Side-chain edits in an antibody Fv designed against a molybdopterin synthase subunit

The target is the molybdopterin synthase sulfur carrier subunit from Thermoplasmata, whose residues are written without a prefix: MKVKLRFYSAHREIVGTREMEIEIEEKATIKDVMRKLIERYPGLRELENSTLYSLNHKYAKGDEELKDGDELAIFPPVEGG

The starting Fv has heavy (H:) and light (L:) chains, each numbered sequentially as shown: VH: QVQLLESGAELARPGASVKLSCKASGYNFANYYMQWVRQRPGQGLEWIGAIIPGEGETRYSQKFKGKATLTADTSSSTASMQLSSLASEDSAVYYCARIRLEESYWGQGTSVTVSS VL: DIQMTQSPSSLSASLGGKVTITCKANQDIYNTLAWYQHKPGKGPRLLIYYASKLQSGISSRFSGSGSGRDYSFSISNLEPEDAATYYCLQVFKMPLTFGGGTKLEIK

Modelled complex:
Amino acid sequence: MKVKLRFYSAHREIVGTREMEIEIEEKATIKDVMRKLIERYPGLRELENSTLYSLNHKYAKGDEELKDGDELAIFPPVEGG
Amino acid sequence: QVQLLESGAELARPGASVKLSCKASGYNFANYYMQWVRQRPGQGLEWIGAIIPGEGETRYSQKFKGKATLTADTSSSTASMQLSSLASEDSAVYYCARIRLEESYWGQGTSVTVSS
Amino acid sequence: DIQMTQSPSSLSASLGGKVTITCKANQDIYNTLAWYQHKPGKGPRLLIYYASKLQSGISSRFSGSGSGRDYSFSISNLEPEDAATYYCLQVFKMPLTFGGGTKLEIK
């Protein structure tokens, strides 16, 4: 199934692009996607514990299962406030 | 397919500003960082900064903060770098590039000469 | 910021020989290292990405190895067109940083 990823700030710097589409296994969670991303973009490992997620424009914790056509935003915490 | 075409050579006086341009084709210009690199005569390559054109988000090497200003115009697929308060140390060849882990594309380079 | 220490700064070698260039990072960069060839009047040319992977269309005379902080690049069976300056580049995170470069002359 296909999911659209959007990157912001430090995550975007490491991946090099605003967005990409990925193919993932059935019942994959947000954290499964993040693990797959870290394998390809090792710089994301340094950000893993502070990473925030938005699934289809709603705040997500990372345990959520993904569905075909989902949009996942991946970003760091807001600094200073 | 991917092509980066830089503007022509510049001759400037100390204290002036110049604006270099880089026209991109063959890919989604708004979606990828455009990077700028320079090489001074007899020196190595130096990374200046990057811009994501779709949103205008920029990153700069500490050395070039205040010296370089990066902009992009998505309607013309053109990235630009303004160099301000030019000094002889700013004489160099300047490259635009799309640099990623698995691929890169580079412009041909723009020569900037600062002389009194 | 990640610092890349490239050695040597210059070297001279004979046709048909082999040279090796090294880059050391001041932190682990997880093989996100590229090797570039740069000749005057042209943009830099990507030879090796991800520390050891040969870019499409590049001769297998070029090779890269290493991990962690320590990376090596070699050219075997040197040819006249290999005369150039070579750079490592870490692509782990911004600011991107080049090694100081190695000028290779062919005798």

All structures and outcomes described here are computed predictions, not experimental measurements.

1. For H:Y33H with H:I52F, the model expects binding to rise. The histidine still lies against Arg12 and Glu13 but gives up the tyrosine's contacts with Gly16, while H:Phe52 touches Arg12 and Arg18, as the isoleucine does. Nearby, H:Ala30 and H:Asn31 lose some hydrogen bonds. An aromatic face may suit the flat ends of the arginines, although neither edit is tested alone. Both are carried forward.

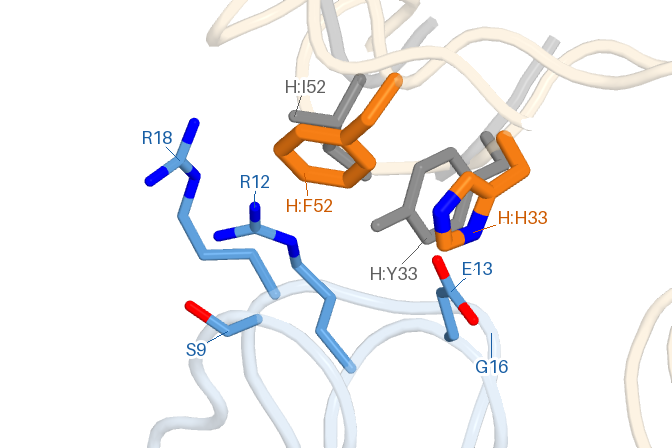
H:Y33H and H:I52F beside Arg12, Glu13, Gly16 and Arg18, with old side chains gray, new ones orange and target residues blue. The close-ups each come from a single predicted structure, whose polar contacts are dashed; some don't hold up in repeat predictions, and the text doesn't count them.

2. H:R59Y with H:E102W is predicted to render the Fv far less potent at binding the target. The edits remove the charges that pair H:Arg59 with Glu13 and H:Glu102 with Arg40, and the model finds no reliable placement for the variant. Lost attraction or added bulk at either site could be responsible. Neither edit is kept.

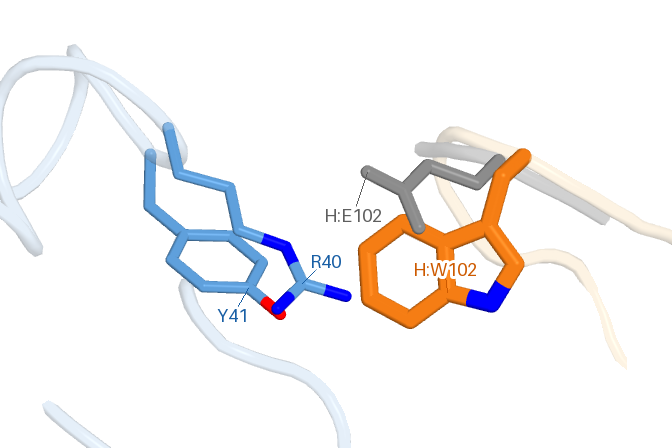
H:E102W near Arg40 and Tyr41, with the variant superposed on the earlier design's pose.

3. Predicted binding by the variant with H:N31D and H:H33Y surpasses that of the best design so far. H:Asp31 keeps the backbone hydrogen bonds to Thr17 and Arg18 and adds a salt bridge to Arg18, despite the like charge of nearby Glu19; H:Glu55 loses its own bridge to that arginine. The restored H:Tyr33 again rests against Gly16 and also hydrogen-bonds to Arg12. Either edit could account for the gain, and both are retained alongside H:Phe52.

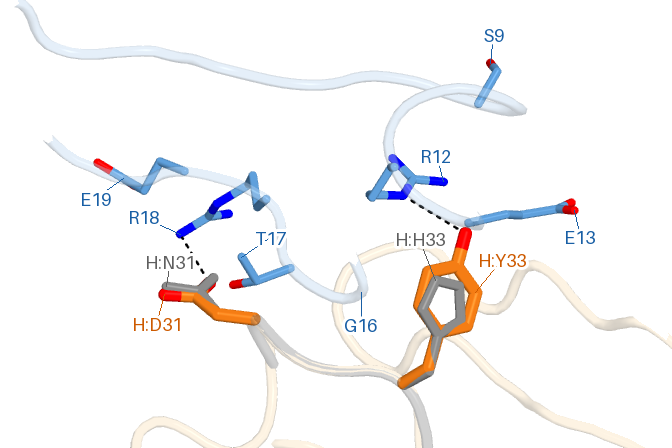
H:N31D and H:H33Y with Arg12, Glu13 and the stretch from Gly16 to Glu19.

4. For H:Y32R with H:R100P, the model expects binding to fall sharply. Before the edits, H:Tyr32 and H:Arg100 both contact Thr17, and the arginine hydrogen-bonds to Tyr41 and the Val15 backbone. The variant has no dependable pose. Proline cannot donate those bonds, and an arginine at heavy position 32 may fit poorly, but these effects cannot be separated. Both edits are dropped.

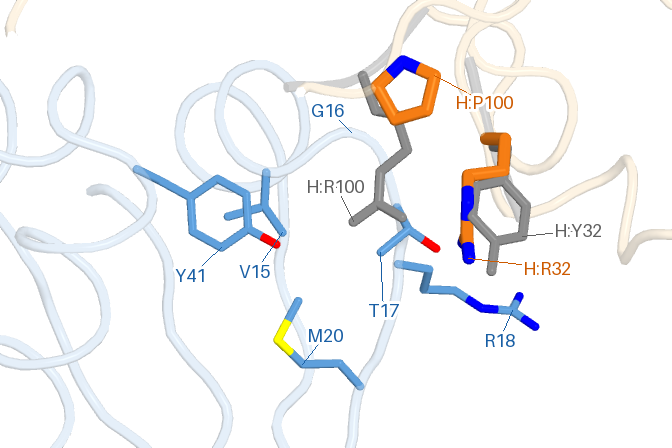
H:Y32R and H:R100P near Val15, Thr17 and Tyr41, overlaid on the earlier design's pose.

5. H:F52A makes the Fv a much weaker binder in the prediction. Alanine lacks the ring that lies against Arg12 and Arg18, and the complex can no longer be modelled with confidence. Because this edit stands alone, it suggests that substantial packing against these arginines helps anchor the interface. H:Phe52 stays.

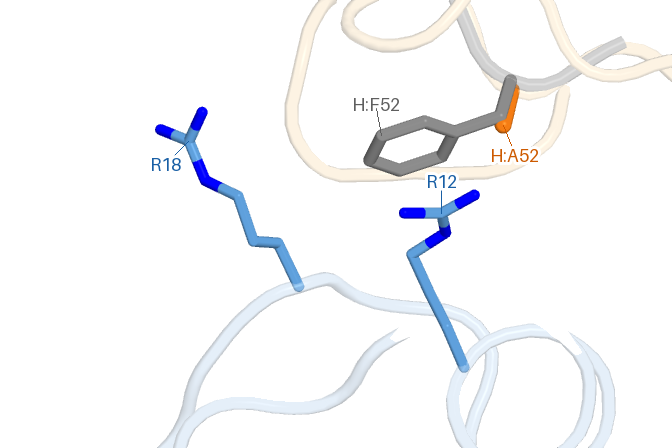
H:F52A beside Arg12 and Arg18, with the variant placed in the earlier design's pose.

6. Computed binding by the variant with H:E102W and L:M94H falls far behind that of the best design so far. The edits replace the glutamate paired with Arg40 and the methionine lying against Glu13, and no trustworthy arrangement emerges. H:E102W also occurs in variant 2, which casts suspicion on it without isolating its effect. Neither edit is adopted.

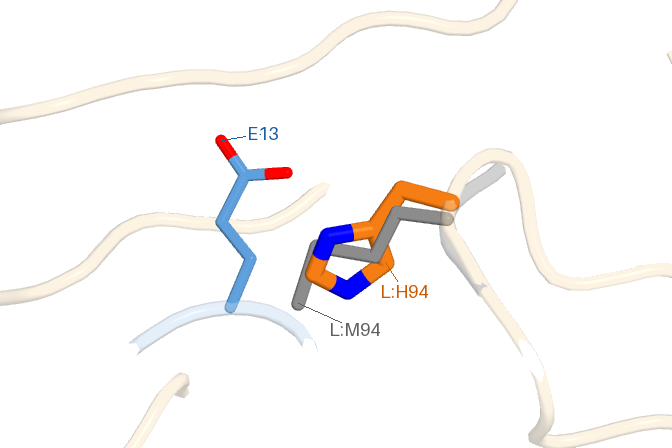
L:M94H next to Glu13, superposed on the earlier design's pose.

7. For H:Y33N, binding is expected to drop steeply. The tyrosine spans Arg12, Glu13 and Gly16, whereas the asparagine hydrogen-bonds to Asn49 in a different binding pose. A short polar side chain apparently cannot supply the broad surface that holds the original arrangement. The tyrosine is retained.

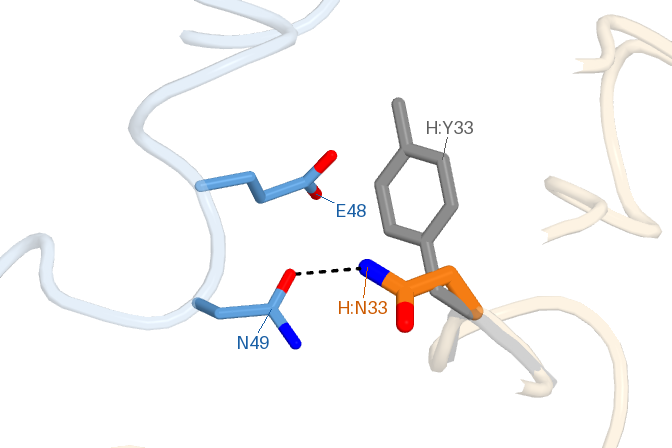
H:Y33N near Glu48 and Asn49, with the old binder laid onto the new pose.

8. H:L101P is predicted to render the Fv more potent at binding the target. Proline preserves the leucine's contact with Tyr41, and the neighboring H:Glu102 now both touches and hydrogen-bonds to that tyrosine, although L:Thr32 loses its packing against Pro42. By restricting the backbone, proline may hold the third heavy-chain loop in a shape that presents the glutamate well. The edit is carried forward.

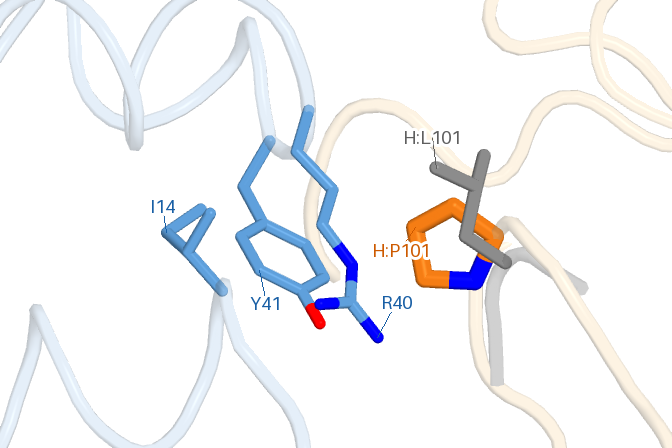
H:L101P with Ile14, Arg40 and Tyr41.

9. Modelled binding by the H:E55D variant resembles that of the best design so far. Aspartate is a methylene group shorter than glutamate yet still forms the salt bridge with Arg12, so the exact reach of this acid seems unimportant. With no gain, H:Glu55 remains.

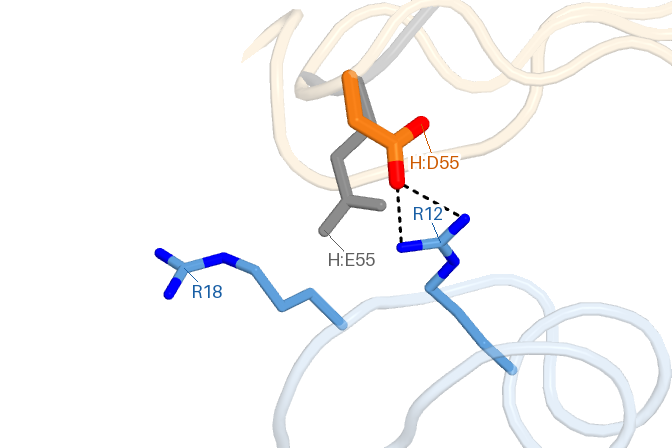
H:E55D beside Arg12 and Arg18.

10. For H:F52L with L:Y30D, the model expects a large fall in binding. Leucine reaches Arg12 but not Arg18, and H:Tyr33 loses its hydrogen bond to Arg12. L:Asp30 still touches Pro42 but exchanges packing against Arg45 for a salt bridge, while H:Glu55 gains a bridge to Arg18. The new charge pairs appear not to compensate for lost aromatic packing, consistent with variant 5, though either edit may contribute. Both are discarded.

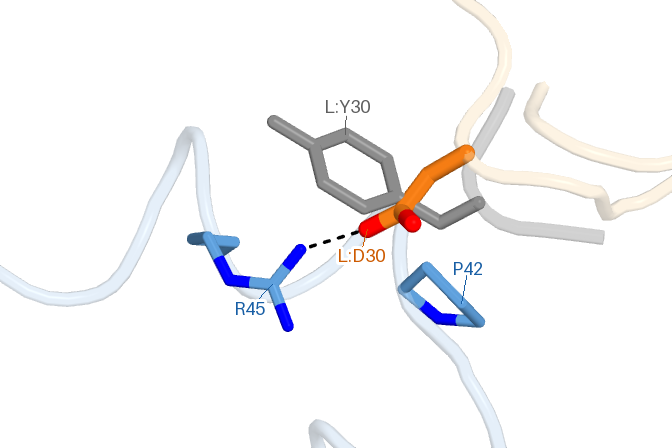
L:Y30D with Pro42 and Arg45.

11. H:E57H leaves the Fv's predicted binding neither stronger nor weaker. The glutamate forms a salt bridge with Arg12 but sits close to the negative Glu13; histidine gives up the bridge and rests against Glu13. Lost attraction and relieved repulsion may roughly cancel. H:Glu57 is kept.

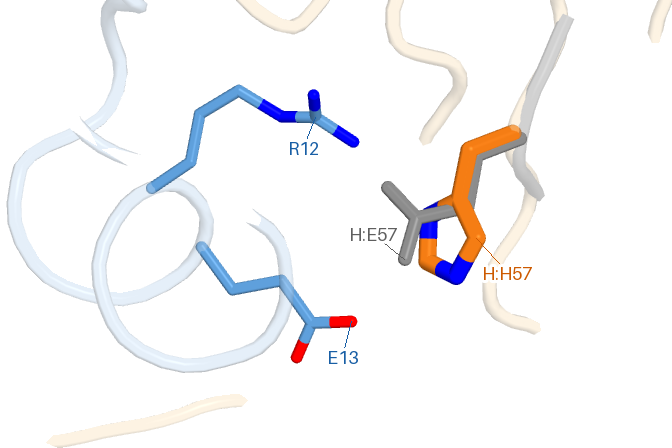
H:E57H alongside Arg12 and Glu13.

12. Predicted binding by the H:R59N variant is close to that of the best design so far. A hydrogen bond to Glu13 replaces the arginine's salt bridge and packing. A neutral polar partner thus seems sufficient, and loss of this charge alone is unlikely to explain variant 2. The edit is not taken forward.

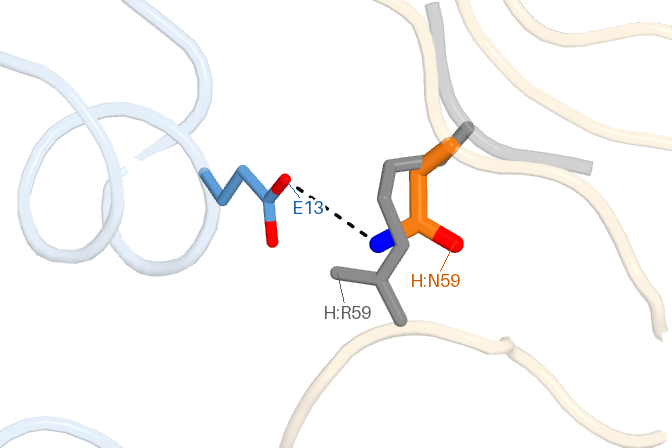
H:R59N next to Glu13.

13. For H:P101F with L:Y50F, the model expects binding to decline greatly. H:Pro101 lies against Tyr41, while L:Tyr50 contacts Arg40 and hydrogen-bonds to its backbone; after the edits, the placement of the Fv is uncertain. A bulkier, less constrained heavy-chain loop or the missing light-chain hydroxyl could each be the cause. Both edits are set aside.

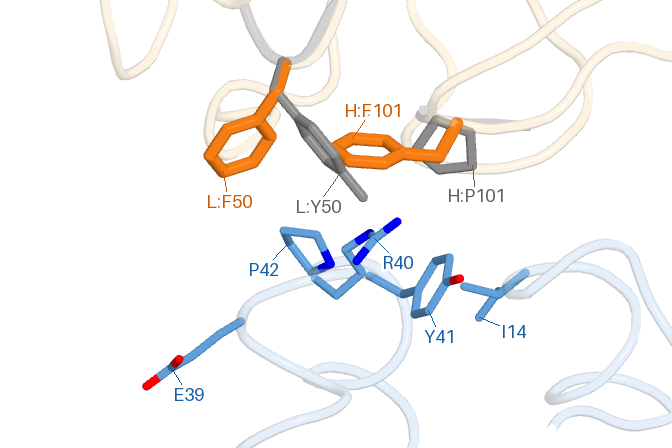
H:P101F and L:Y50F with Ile14 and the stretch from Glu39 to Pro42.

14. H:Y32F with H:R59N renders the Fv neither more nor less potent at binding in the model. Phenylalanine maintains the contact with Thr17, and asparagine again hydrogen-bonds to Glu13. Since H:R59N alone changes little, the hydroxyl of H:Tyr32 appears dispensable. The best design so far is unchanged.

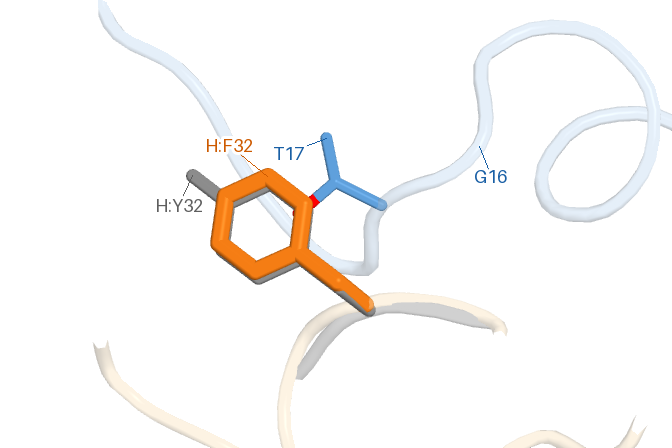
H:Y32F beside Gly16 and Thr17.

15. Computed binding by the variant with H:Y33F and L:T32S trails that of the best design so far. H:Phe33 keeps the ring contacts and the backbone bond to Gly16 but loses the hydrogen bond to Arg12. Light position 32 only grazes Pro42 with either side chain. The missing hydroxyl is therefore the likelier cause, though it is not isolated, and new contacts elsewhere with Thr17 and Arg18 do not offset the loss. Neither edit is retained.

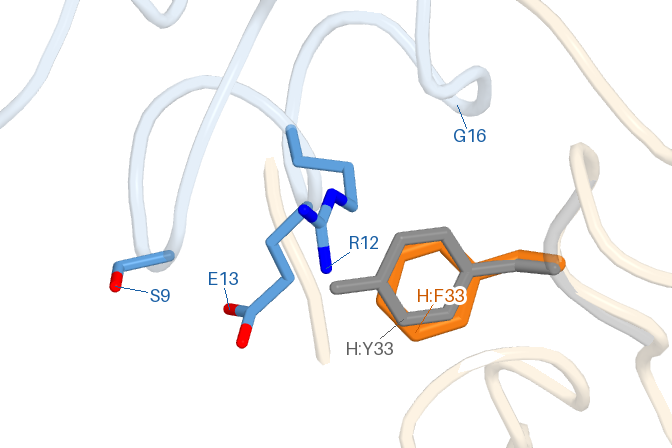
H:Y33F with Ser9, Arg12, Glu13 and Gly16.

16. For L:Y50W with L:K93M, binding is expected to fall by a wide margin. Tryptophan reproduces the tyrosine's contacts with Arg40, but methionine scarcely reaches Glu46, with which the lysine both packs and forms a salt bridge. The contacts point toward the lost lysine, although a cost from the larger ring cannot be excluded. Both edits are rejected.

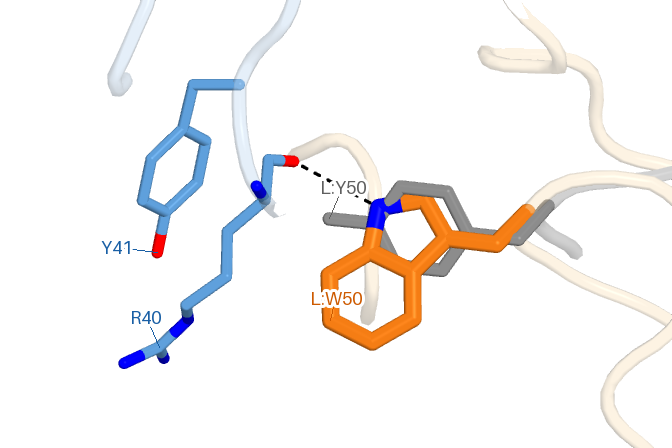
L:Y50W near Arg40 and Tyr41.

The best design overall is variant 8, which carries H:N31D, H:I52F and H:L101P. Its interface is modelled with confidence, and its predicted binding is far better than that of the starting Fv. Its sequence is: VH: QVQLLESGAELARPGASVKLSCKASGYNFADYYMQWVRQRPGQGLEWIGAIFPGEGETRYSQKFKGKATLTADTSSSTASMQLSSLASEDSAVYYCARIRPEESYWGQGTSVTVSS VL: DIQMTQSPSSLSASLGGKVTITCKANQDIYNTLAWYQHKPGKGPRLLIYYASKLQSGISSRFSGSGSGRDYSFSISNLEPEDAATYYCLQVFKMPLTFGGGTKLEIK

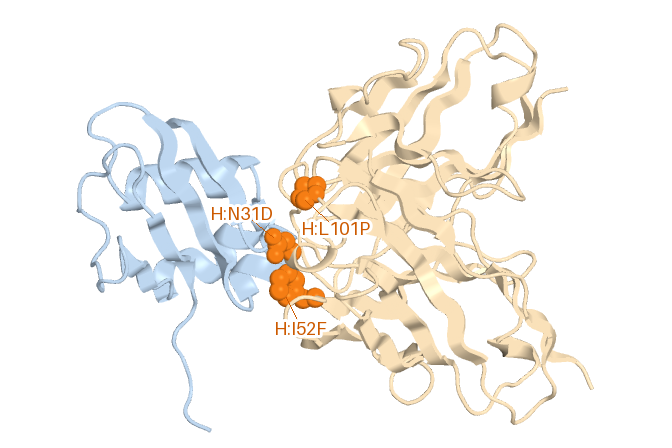
The whole final complex, with the target pale blue, the binder pale orange and side chains that differ from the start as orange spheres.

Against this target, the predictions favor large aromatic side chains at the patch formed by Arg12, Glu13, Gly16 and Arg18. H:Tyr33 and H:Phe52 have the clearest support, since shrinking either alone is very costly, and the tyrosine's hydroxyl probably contributes. At Tyr41, they favor proline at heavy position 101 over leucine. Complementary charges also appear useful, namely H:Asp31 facing Arg18, H:Glu102 facing Arg40 and L:Lys93 facing Glu46, although that evidence comes only from paired edits.

The model leaves room for either acid at heavy position 55, histidine at 57, asparagine at 59 and phenylalanine at 32. It disfavors small residues at heavy positions 33 and 52 and, less certainly, proline at 100 or bulky rings at 101 and 102. The favored binder keeps its aromatic packing intact and adds salt bridges around that packing without replacing it.